# Editing an antibody Fv against ribonuclease VapC41

Target, ribonuclease VapC41 from Planctomycetia: MHLPYVNLWLALIFDTHFHHSSAKEWFDNVAAGTCNFCRMTQQGFFRLVTNPSVLNDETLTLREAWDTWDRMLSDPRIGFVGEPENIESQWRNFTERDSFSNKVWSDAYLAALAKAADMELVTFDRSFAQYEGLNCNILS

Starting Fv: VH: DVQLQESGPGLVKPSQSLSLTCTVTGYSITSGGVLNWIRQFPGNELEWMGYIHSNGSTDYNPSLKSRISITRDTSKNQFFLQLNPVTTEDTATYYCARNPIGGRGFRYWGQGTLVTVSA VL: DIKMTQSPSLMSASPGEKVTMTCSASSSPLFLYWYQQKPRSSPKPWIYLASNLASGVPARFSGSGSGTSYSLTISSMEAEDAATYYCQQRSFFSYTFGAGTKLEIK

Structure prediction before any mutation:
Amino acid sequence: MHLPYVNLWLALIFDTHFHHSSAKEWFDNVAAGTCNFCRMTQQGFFRLVTNPSVLNDETLTLREAWDTWDRMLSDPRIGFVGEPENIESQWRNFTERDSFSNKVWSDAYLAALAKAADMELVTFDRSFAQYEGLNCNILS
Amino acid sequence: DVQLQESGPGLVKPSQSLSLTCTVTGYSITSGGVLNWIRQFPGNELEWMGYIHSNGSTDYNPSLKSRISITRDTSKNQFFLQLNPVTTEDTATYYCARNPIGGRGFRYWGQGTLVTVSA
Amino acid sequence: DIKMTQSPSLMSASPGEKVTMTCSASSSPLFLYWYQQKPRSSPKPWIYLASNLASGVPARFSGSGSGTSYSLTISSMEAEDAATYYCQQRSFFSYTFGAGTKLEIK
């Protein structure tokens, strides 16, 4: 069971993305029903594909973003996972430390979701290596 | 103005190598996007052959993977197709095409060059 | 790999007629595009994301469809619309084209 970060979803969808080949090679080997969005990654995807700073004049409208979502979910490998009941304890475990950061919260939340749901987090972001006990696959 | 132009020999013998050049003007081939080779057979069927990404990575149509190589020369702003060996079934008009931003398809096309494979 | 089937392969229309051509996919593609090609010319982007007109495409053109079934419509045929139209899909693994619909003016 896999939980891709938003950057992997974008790399997979858009062939012009720097990491497209890596994302595609990984996804080619994914079994049916094993590659999941969660609500956070769905929201992140929608925000980025409708952002003109990301896509410029190729930016999707809100309707186009929903159409793209529906087409993605028609692939039998792609599914959706809800929030596990025990996520807060795992999220606390990843963030209860003496350091200053206002940017760790969403990444740590996703790591906690993957850990609590017993899923592999898949990303290009090496910062996910900091989460001890997380089953994480960092692609390059 | 982004322009792509194919060049190379129009006649190639079976079992030899097909080599084509796409010269890109008005845009740097390292500045983002994907540069494609697409061919059109005499019956008008179109086939995507492969691409080279602005970062240098490549991807190929599985039907061609054993015979195709796509490379580039960033100092000349050119990218290349090599197909080896060829048969008469490789007779086609060859296009280079650019996809500058994902999700929009093949936006810029060259004029095409006919390559005939015959003895 | 997704197979694209266009229908009809050849059609003709008088000026002012409504024209509809279809494109079906063996499974749902991620993105669906249409191209116009005239003789001795390269294909031109025409419709992207199934329903959006490329720059410079006249408003009489429209695209529609979802899942495995798509269509291109010309609300009122003009002589300049005579061309071959190709649909093209992109999936996670492949880029494939339909065989084309040749549209002629009567």
């Amino acid at each position: 069971m896999h939980l891709p970060y938003v950057n992997l979803w974008l790399a997979l969808i858009f062939d012009t993305h720097f990491h497209h080949s890596s994302a595609k090679e990984w996804f080619d080997n994914v079994a049916a029903g094993t590659c999941n969005f969660c609500r956070m990654t769905q929201q992140g995807f929608f925000r980025l594909v409708t952002n003109p700073s990301v896509l410029n004049d190729e930016t999707l409208t809100l309707r186009e973003a929903w159409d793209t979502w529906d087409r993605m979910l028609s692939d039998p490998r792609i599914g959706f996972v809800g929030e596990p009941e025990n996520i807060e304890s795992q999220w606390r475990n990843f963030t209860e430390r003496d350091s200053f950061s206002n940017k760790v919260w969403s990444d740590a939340y996703l790591a906690a979701l993957a850990k609590a749901a017993d899923m592999e987090l898949v990303t290009f972001d090496r910062s996910f290596a900091q989460y001890e006990g997380l089953n994480c696959n960092i692609l390059s | 103005d982004v322009q792509l132009q194919e060049s190379g020999p129009g006649l190639v013998k079976p079992s030899q190598s097909l080599s084509l050049t796409c010269t890109v003007t008005g845009y740097s081939i390292t500045s983002g996007g994907v540069l494609n080779w697409i061919r059109q057979f005499p019956g008008n069927e179109l086939e995507w052959m492969g691409y080279i990404h602005s970062n240098g990575s490549t991807d190929y149509n599985p039907s061609l993977k054993s015979r195709i190589s796509i490379t580039r020369d960033t100092s000349k702003n050119q990218f290349f197709l090599q197909l080896n060996p060829v048969t008469t079934e490789d007779t086609a008009t060859y296009y280079c095409a650019r996809n500058p931003i994902g999700g929009r398809g093949f936006r810029y096309w060259g004029q095409g060059t006919l390559v005939t494979v015959s003895a | 790999d997704i197979k694209m089937t266009q229908s009809p392969s050849l059609m003709s229309a008088s000026p002012g007629e409504k024209v509809t051509m279809t494109c079906s996919a063996s499974s749902s593609p991620l993105f669906l595009y249409w191209y116009q090609q005239k003789p001795r010319s390269s294909p031109k982007p025409w419709i992207y994301l199934a329903s959006n007109l490329a720059s410079g495409v006249p408003a009489r053109f429209s695209g529609s469809g979802s899942g495995t079934s798509y269509s291109l419509t010309i609300s009122s045929m003009e002589a300049e619309d005579a061309a071959t139209y190709y649909c093209q899909q992109r999936s996670f693994f492949s880029y494939t084209f339909g065989a084309g619909t040749k549209l002629e003016i009567k």

The site centred on target residues Leu12 to Phe18, flanked by Ser21 to Phe27, an acidic stretch from Asp57 to Glu64, and Arg71 to Ile78. Binder residues are marked HC (heavy chain) or LC (light chain), and unmarked residues belong to the target. Numbering is sequential along each chain.

All structures and outcomes were computed, and none was measured. Each mutant was built on and compared with the reference, the best design so far.

## 1. LC Ser51His

The serine, in CDR-L2, had no lasting contact with the target. Histidine was expected to make little difference and was not kept. It only grazed Asp67, probably too lightly to matter.

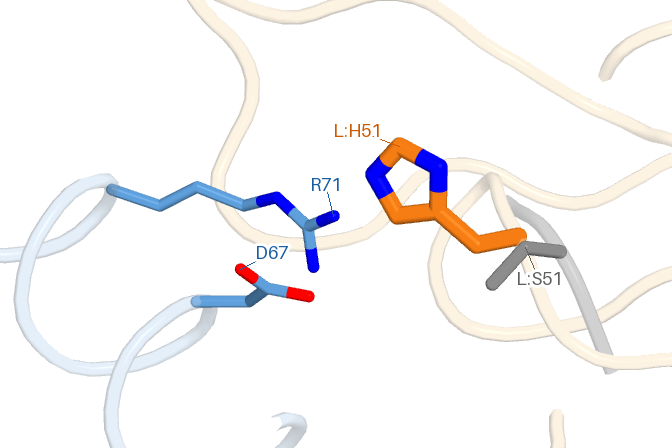
LC Ser51His near Asp67 and Arg71, with the old side chain gray, the new one orange and target residues blue. Here and below, any dashes link polar atoms that lie close in one sampled model; a bond that most other predictions lack is treated as absent in the text.

## 2. LC Ala50Thr + LC Arg90Tyr

LC Ala50 brushed Arg71, while LC Arg90, in CDR-L3, hydrogen-bonded to the Leu12 and Ile13 backbone and formed a salt bridge with Asp15. Predicted binding stayed about level, so the reference stood. The threonine bonded to Arg71, and the tyrosine preserved both backbone bonds but lacked the salt bridge. Gains and losses may have cancelled.

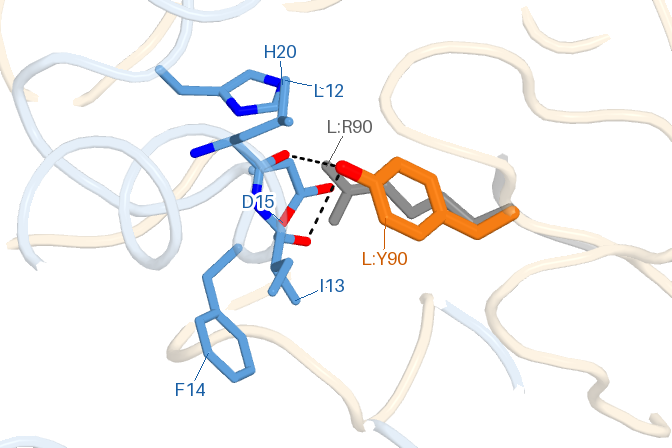
LC Arg90Tyr beside Leu12, Ile13 and Asp15.

## 3. HC Gly103Leu

This CDR-H3 glycine scarcely reached Phe14. The edit was expected to help, and the mutant became the reference. Leucine rested against Phe14 and Leu60. Covering those hydrophobic side chains likely outweighed two polar contacts lost elsewhere.

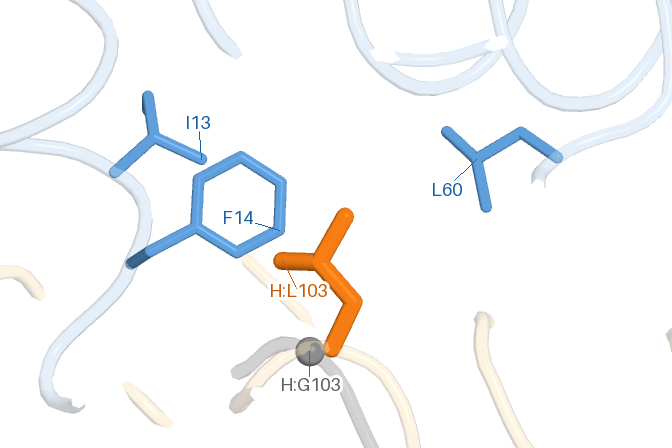
HC Gly103Leu with Ile13, Phe14 and Leu60.

## 4. LC Phe31Tyr + LC Arg90His

LC Phe31, in CDR-L1, lay against Ile13 and Thr68, and LC Arg90 still held the Leu12 and Ile13 backbone. Together the edits were expected to hurt and were dropped. Tyrosine lost the Ile13 contact, and histidine lost both backbone bonds. Histidine may have been too short to reach where arginine and tyrosine had, although either edit could have been responsible.

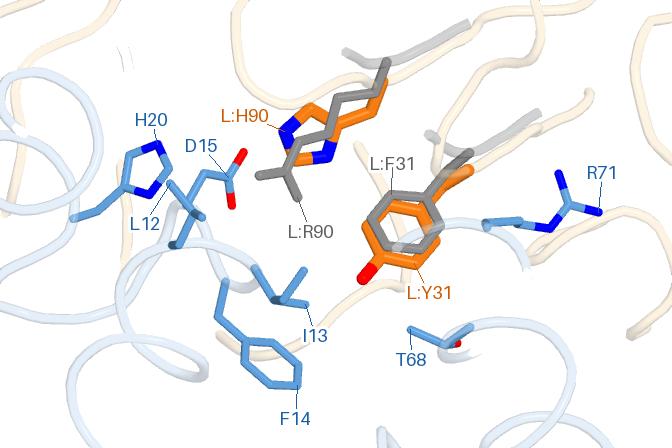
LC Phe31Tyr + LC Arg90His around Leu12, Ile13, Asp15 and Thr68.

## 5. HC Val34Leu + LC Asn52Arg

HC Val34, in CDR-H1, sat against Asp15 and Thr16, while LC Asn52, in CDR-L2, just reached Glu64. This pair was expected to help and was carried forward. Leucine kept the same partners, and arginine added a salt bridge to Glu64 and a hydrogen bond to the Thr59 backbone. A long, positive side chain plausibly suited this acidic stretch, but neither edit was tried alone, and several CDR-H3 contacts also shifted.

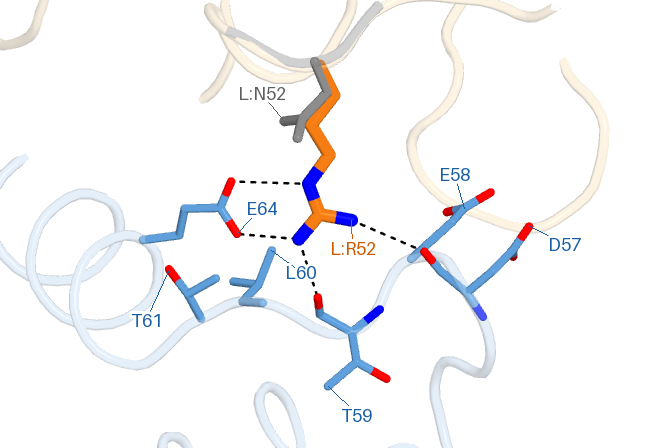
LC Asn52Arg near Thr59 and Glu64, with the old binder laid onto the new pose.

## 6. HC Gly102Tyr + LC Ser51His

The backbone of HC Gly102 bonded to Thr16, and LC Ser51 now skimmed Glu64. Expected to help, the two edits entered the reference. Tyrosine covered Phe14 and Leu55, histidine hydrogen-bonded to Glu64, and framework residue LC Tyr70 engaged Arg71. The histidine's neutral showing in mutant 1 pointed to the tyrosine's hydrophobic contacts, though its own new bond may have contributed here.

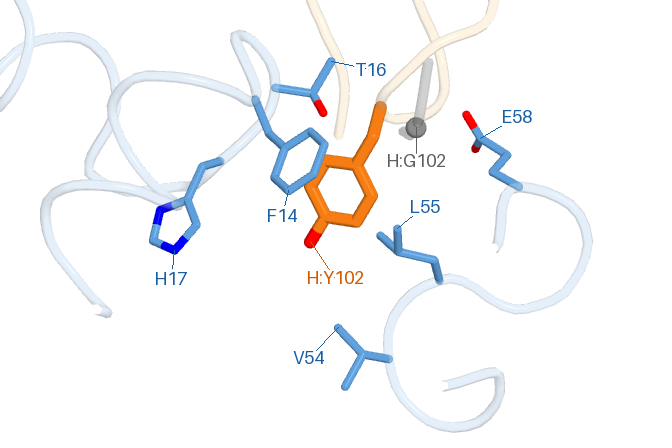
HC Gly102Tyr among Phe14, Thr16 and Leu55.

## 7. LC Leu30Gln

This CDR-L1 leucine nestled among Ile13, Arg71 and Met72. Glutamine was expected to hurt badly and was discarded. It made hydrogen bonds with Arg71 but lost Ile13, suggesting that polar bonds could not replace the hydrophobic fit.

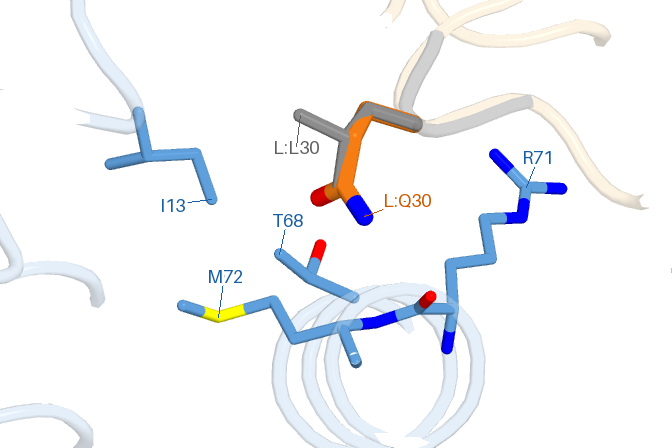
LC Leu30Gln with Ile13, Arg71 and Met72.

## 8. LC Leu49Gly

LC Leu49, in CDR-L2, made only glancing contact with Leu60 and Glu64. Removing its side chain was expected to hurt greatly, so leucine stayed. Glycine made no stable contact, and LC Pro29 and LC Tyr70 lost hydrogen bonds to Arg71. The direct contacts hardly explained so large an effect; the leucine may have supported the neighbouring loops.

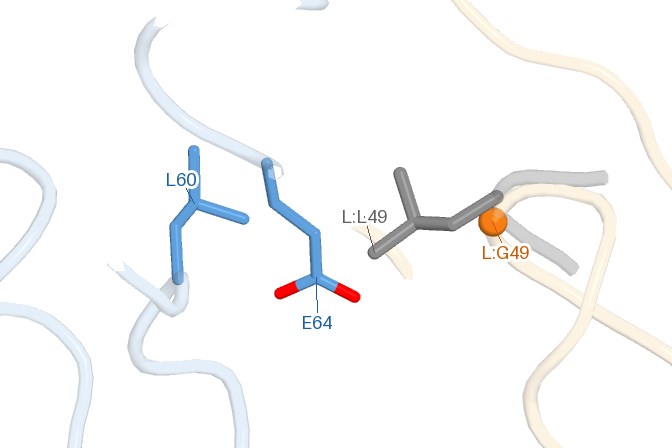
LC Leu49Gly near Leu60 and Glu64.

## 9. HC His53Tyr + HC Asn99Glu

HC His53, in CDR-H2, bonded to the Thr16 and His17 backbone, while HC Asn99, in CDR-H3, lightly touched Asp15 and Thr16. The combination was expected to hurt severely and was set aside. Tyrosine bonded to the Thr16 and Phe18 backbone, HC Asn55 lost its own bond to Phe18, and the glutamate came close to Asp15. Repulsion between the two acids was a plausible cause, but could not be separated from the altered bonding.

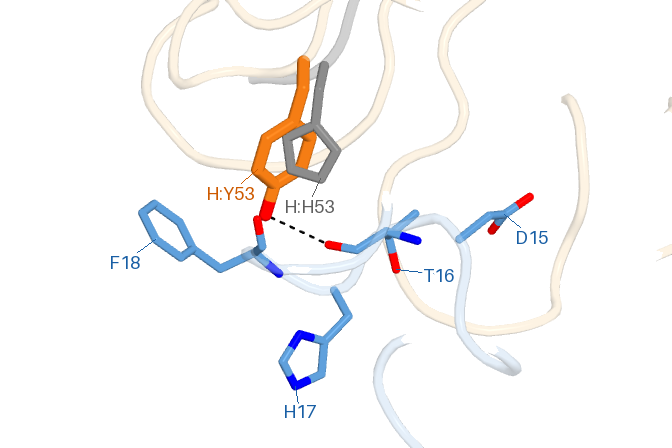
HC His53Tyr along Thr16, His17 and Phe18.

## 10. LC Leu30Lys

In the reference, the leucine touched Ile13, Arg71 and Met72. The switch to lysine was expected to hurt a great deal and was not adopted. Lysine formed a salt bridge with Asp75 but, like glutamine, let go of Ile13. The charge pair apparently did not repay the lost hydrophobic contact.

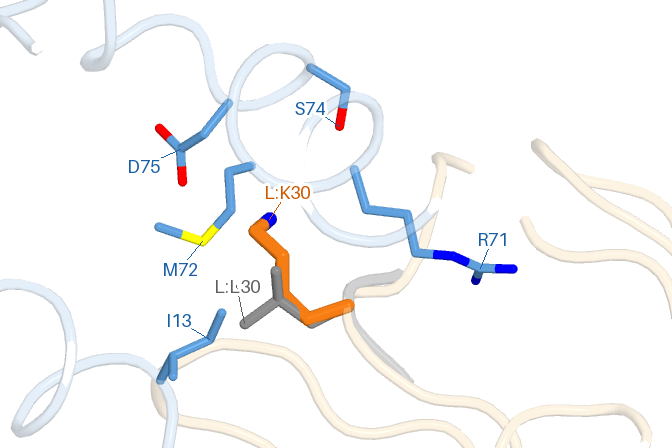
LC Leu30Lys with Ile13, Arg71, Met72 and Asp75.

## 11. LC Leu30Asp

Aspartate replaced the same leucine between Ile13, Arg71 and Met72. It too was expected to hurt badly, leaving the reference unchanged. It retained Ile13 and bonded to Arg71 through its backbone, but no longer lay against Arg71 or Met72. All three polar replacements thus gave up part of a surface that seemed to need a nonpolar side chain across it.

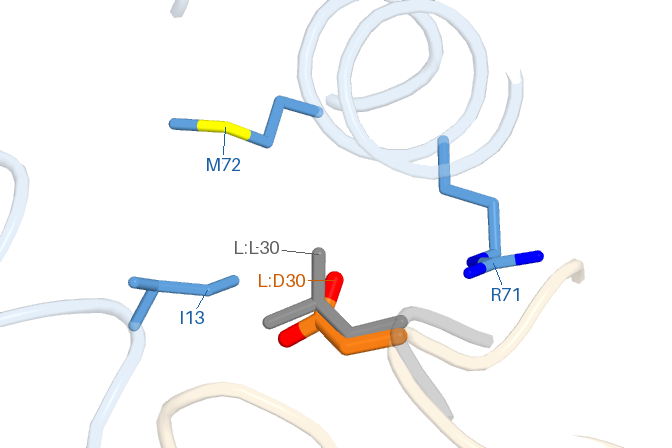
LC Leu30Asp beside Ile13, Arg71 and Met72.

## 12. HC Ile101Leu

The CDR-H3 isoleucine leaned on Glu58. Its isomer was expected to help and joined the reference. Leucine kept that contact and added a hydrogen bond from its backbone to Thr16. Moving the side-chain branch away from the backbone may have let the loop settle more closely.

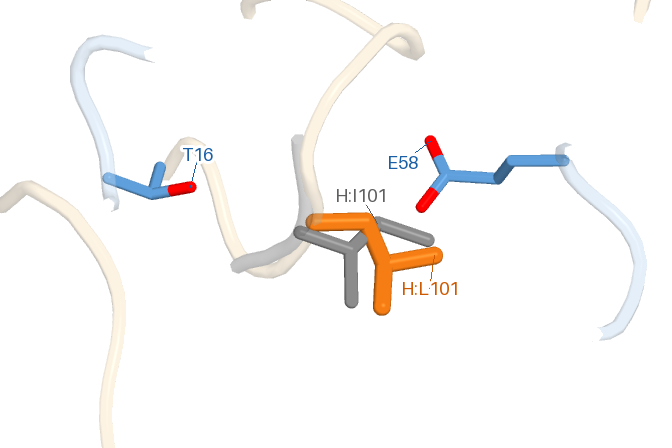
HC Ile101Leu with Thr16 and Glu58.

## 13. HC Ser57Ala + LC Ser28Arg

HC Ser57, in CDR-H2, hydrogen-bonded to Ser21, and LC Ser28, in CDR-L1, grazed Arg71 and Ser74. The pair was expected neither to help nor to hurt and was left out. Alanine gave up the hydrogen bond. Arginine formed a salt bridge with Asp67 and lay along Asp70, Arg71 and Ser74, gains perhaps offset by that lost bond and the like charge of Arg71.

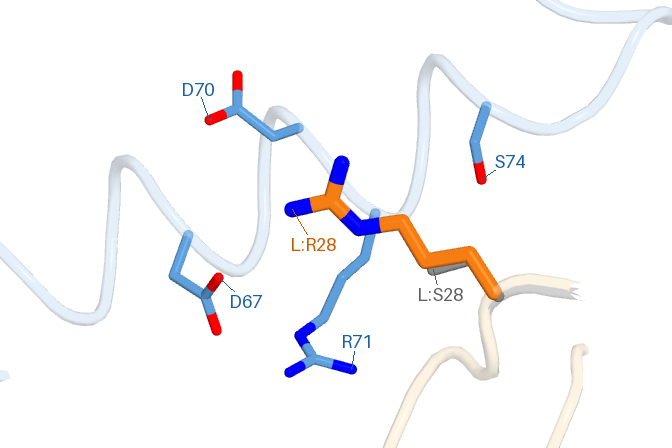
LC Ser28Arg near Asp67, Asp70, Arg71 and Ser74.

## 14. HC Tyr102Arg + HC Leu103Asn

These CDR-H3 neighbours together covered Phe14, Leu55 and Leu60, and both bonded to Glu58 through their backbones. Replacing them was expected to hurt severely, so both remained. Arginine still reached Phe14 and Leu55, but asparagine left Phe14 and only brushed Leu60. Both Glu58 bonds vanished, as did the bond from HC Leu101 to Thr16. Polar side chains probably suited this hydrophobic patch poorly, though each edit's share was unknown.

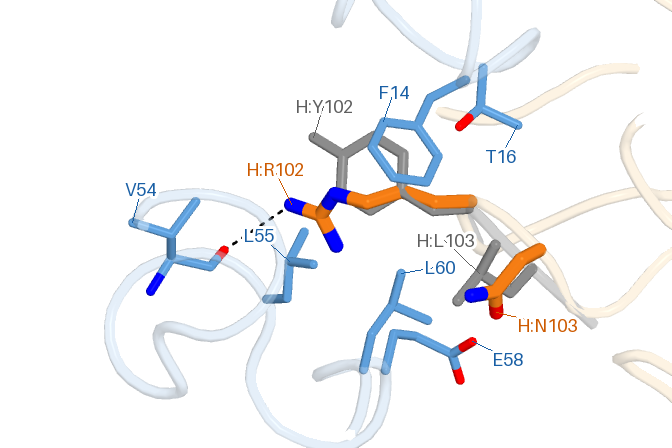
HC Tyr102Arg + HC Leu103Asn around Phe14, Leu55, Glu58 and Leu60.

## 15. HC Asp59Phe + LC Phe31Tyr

HC Asp59, in CDR-H2, formed a salt bridge with Lys24, and LC Phe31 rested on Ile13. These edits were expected to hurt and were not kept. The new phenylalanine touched Lys24 without pairing its charge, and the tyrosine loosened from Ile13, as in mutant 4. Either loss could have accounted for the result.

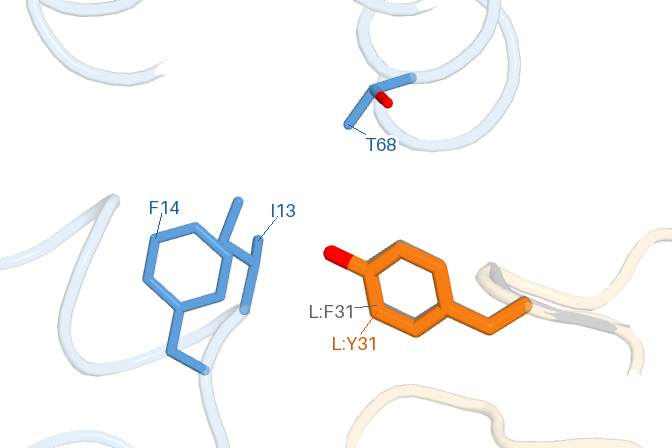
LC Phe31Tyr near Ile13, Phe14 and Thr68.

## The final design and what the target wants

Mutant 12 was the best overall: VH: DVQLQESGPGLVKPSQSLSLTCTVTGYSITSGGLLNWIRQFPGNELEWMGYIHSNGSTDYNPSLKSRISITRDTSKNQFFLQLNPVTTEDTATYYCARNPLYLRGFRYWGQGTLVTVSA VL: DIKMTQSPSLMSASPGEKVTMTCSASSSPLFLYWYQQKPRSSPKPWIYLAHRLASGVPARFSGSGSGTSYSLTISSMEAEDAATYYCQQRSFFSYTFGAGTKLEIK

It carried HC Val34Leu + HC Ile101Leu + HC Gly102Tyr + HC Gly103Leu + LC Ser51His + LC Asn52Arg. Together these were expected to help greatly relative to the starting Fv, and the interface was modelled with confidence.

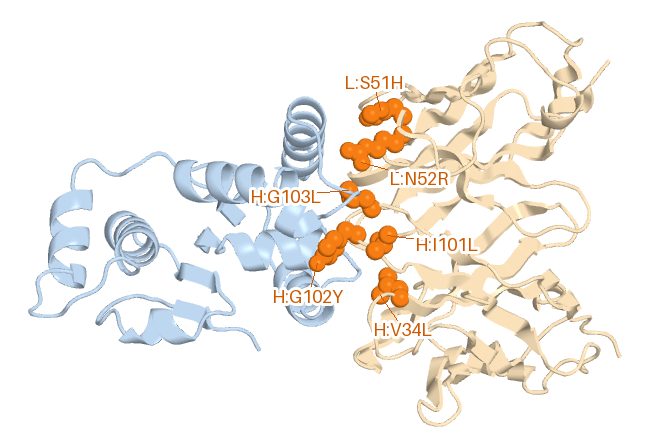
The final complex, with the target pale blue, the binder pale orange and side chains that differ from the start as orange spheres.

The predictions favored hydrophobic coverage of two patches. Leucine, tyrosine and leucine at HC 101 to 103 covered Phe14, Leu55 and Leu60 between them, with backbone bonds to Thr16 and Glu58. LC Leu30 spanned Ile13 and Met72, joined on Ile13 by LC Phe31 and the unedited LC Phe92.

Around these patches, they favored complementary polar partners: LC Arg52 and LC His51 at Glu64, HC Asp59 at Lys24, HC His53 at the Thr16 and His17 backbone, and a long hydrogen-bond donor at LC 90 for the Leu12 and Ile13 backbone. These preferences came from paired edits and were less certain.

The predictions argued against polar or charged residues at LC 30 and glycine at LC 49. Paired edits also cautioned against making HC 102 and 103 more polar or placing an acid beside Asp15. An added salt bridge or hydrogen bond did not rescue mutants that gave up hydrophobic contact at LC 30.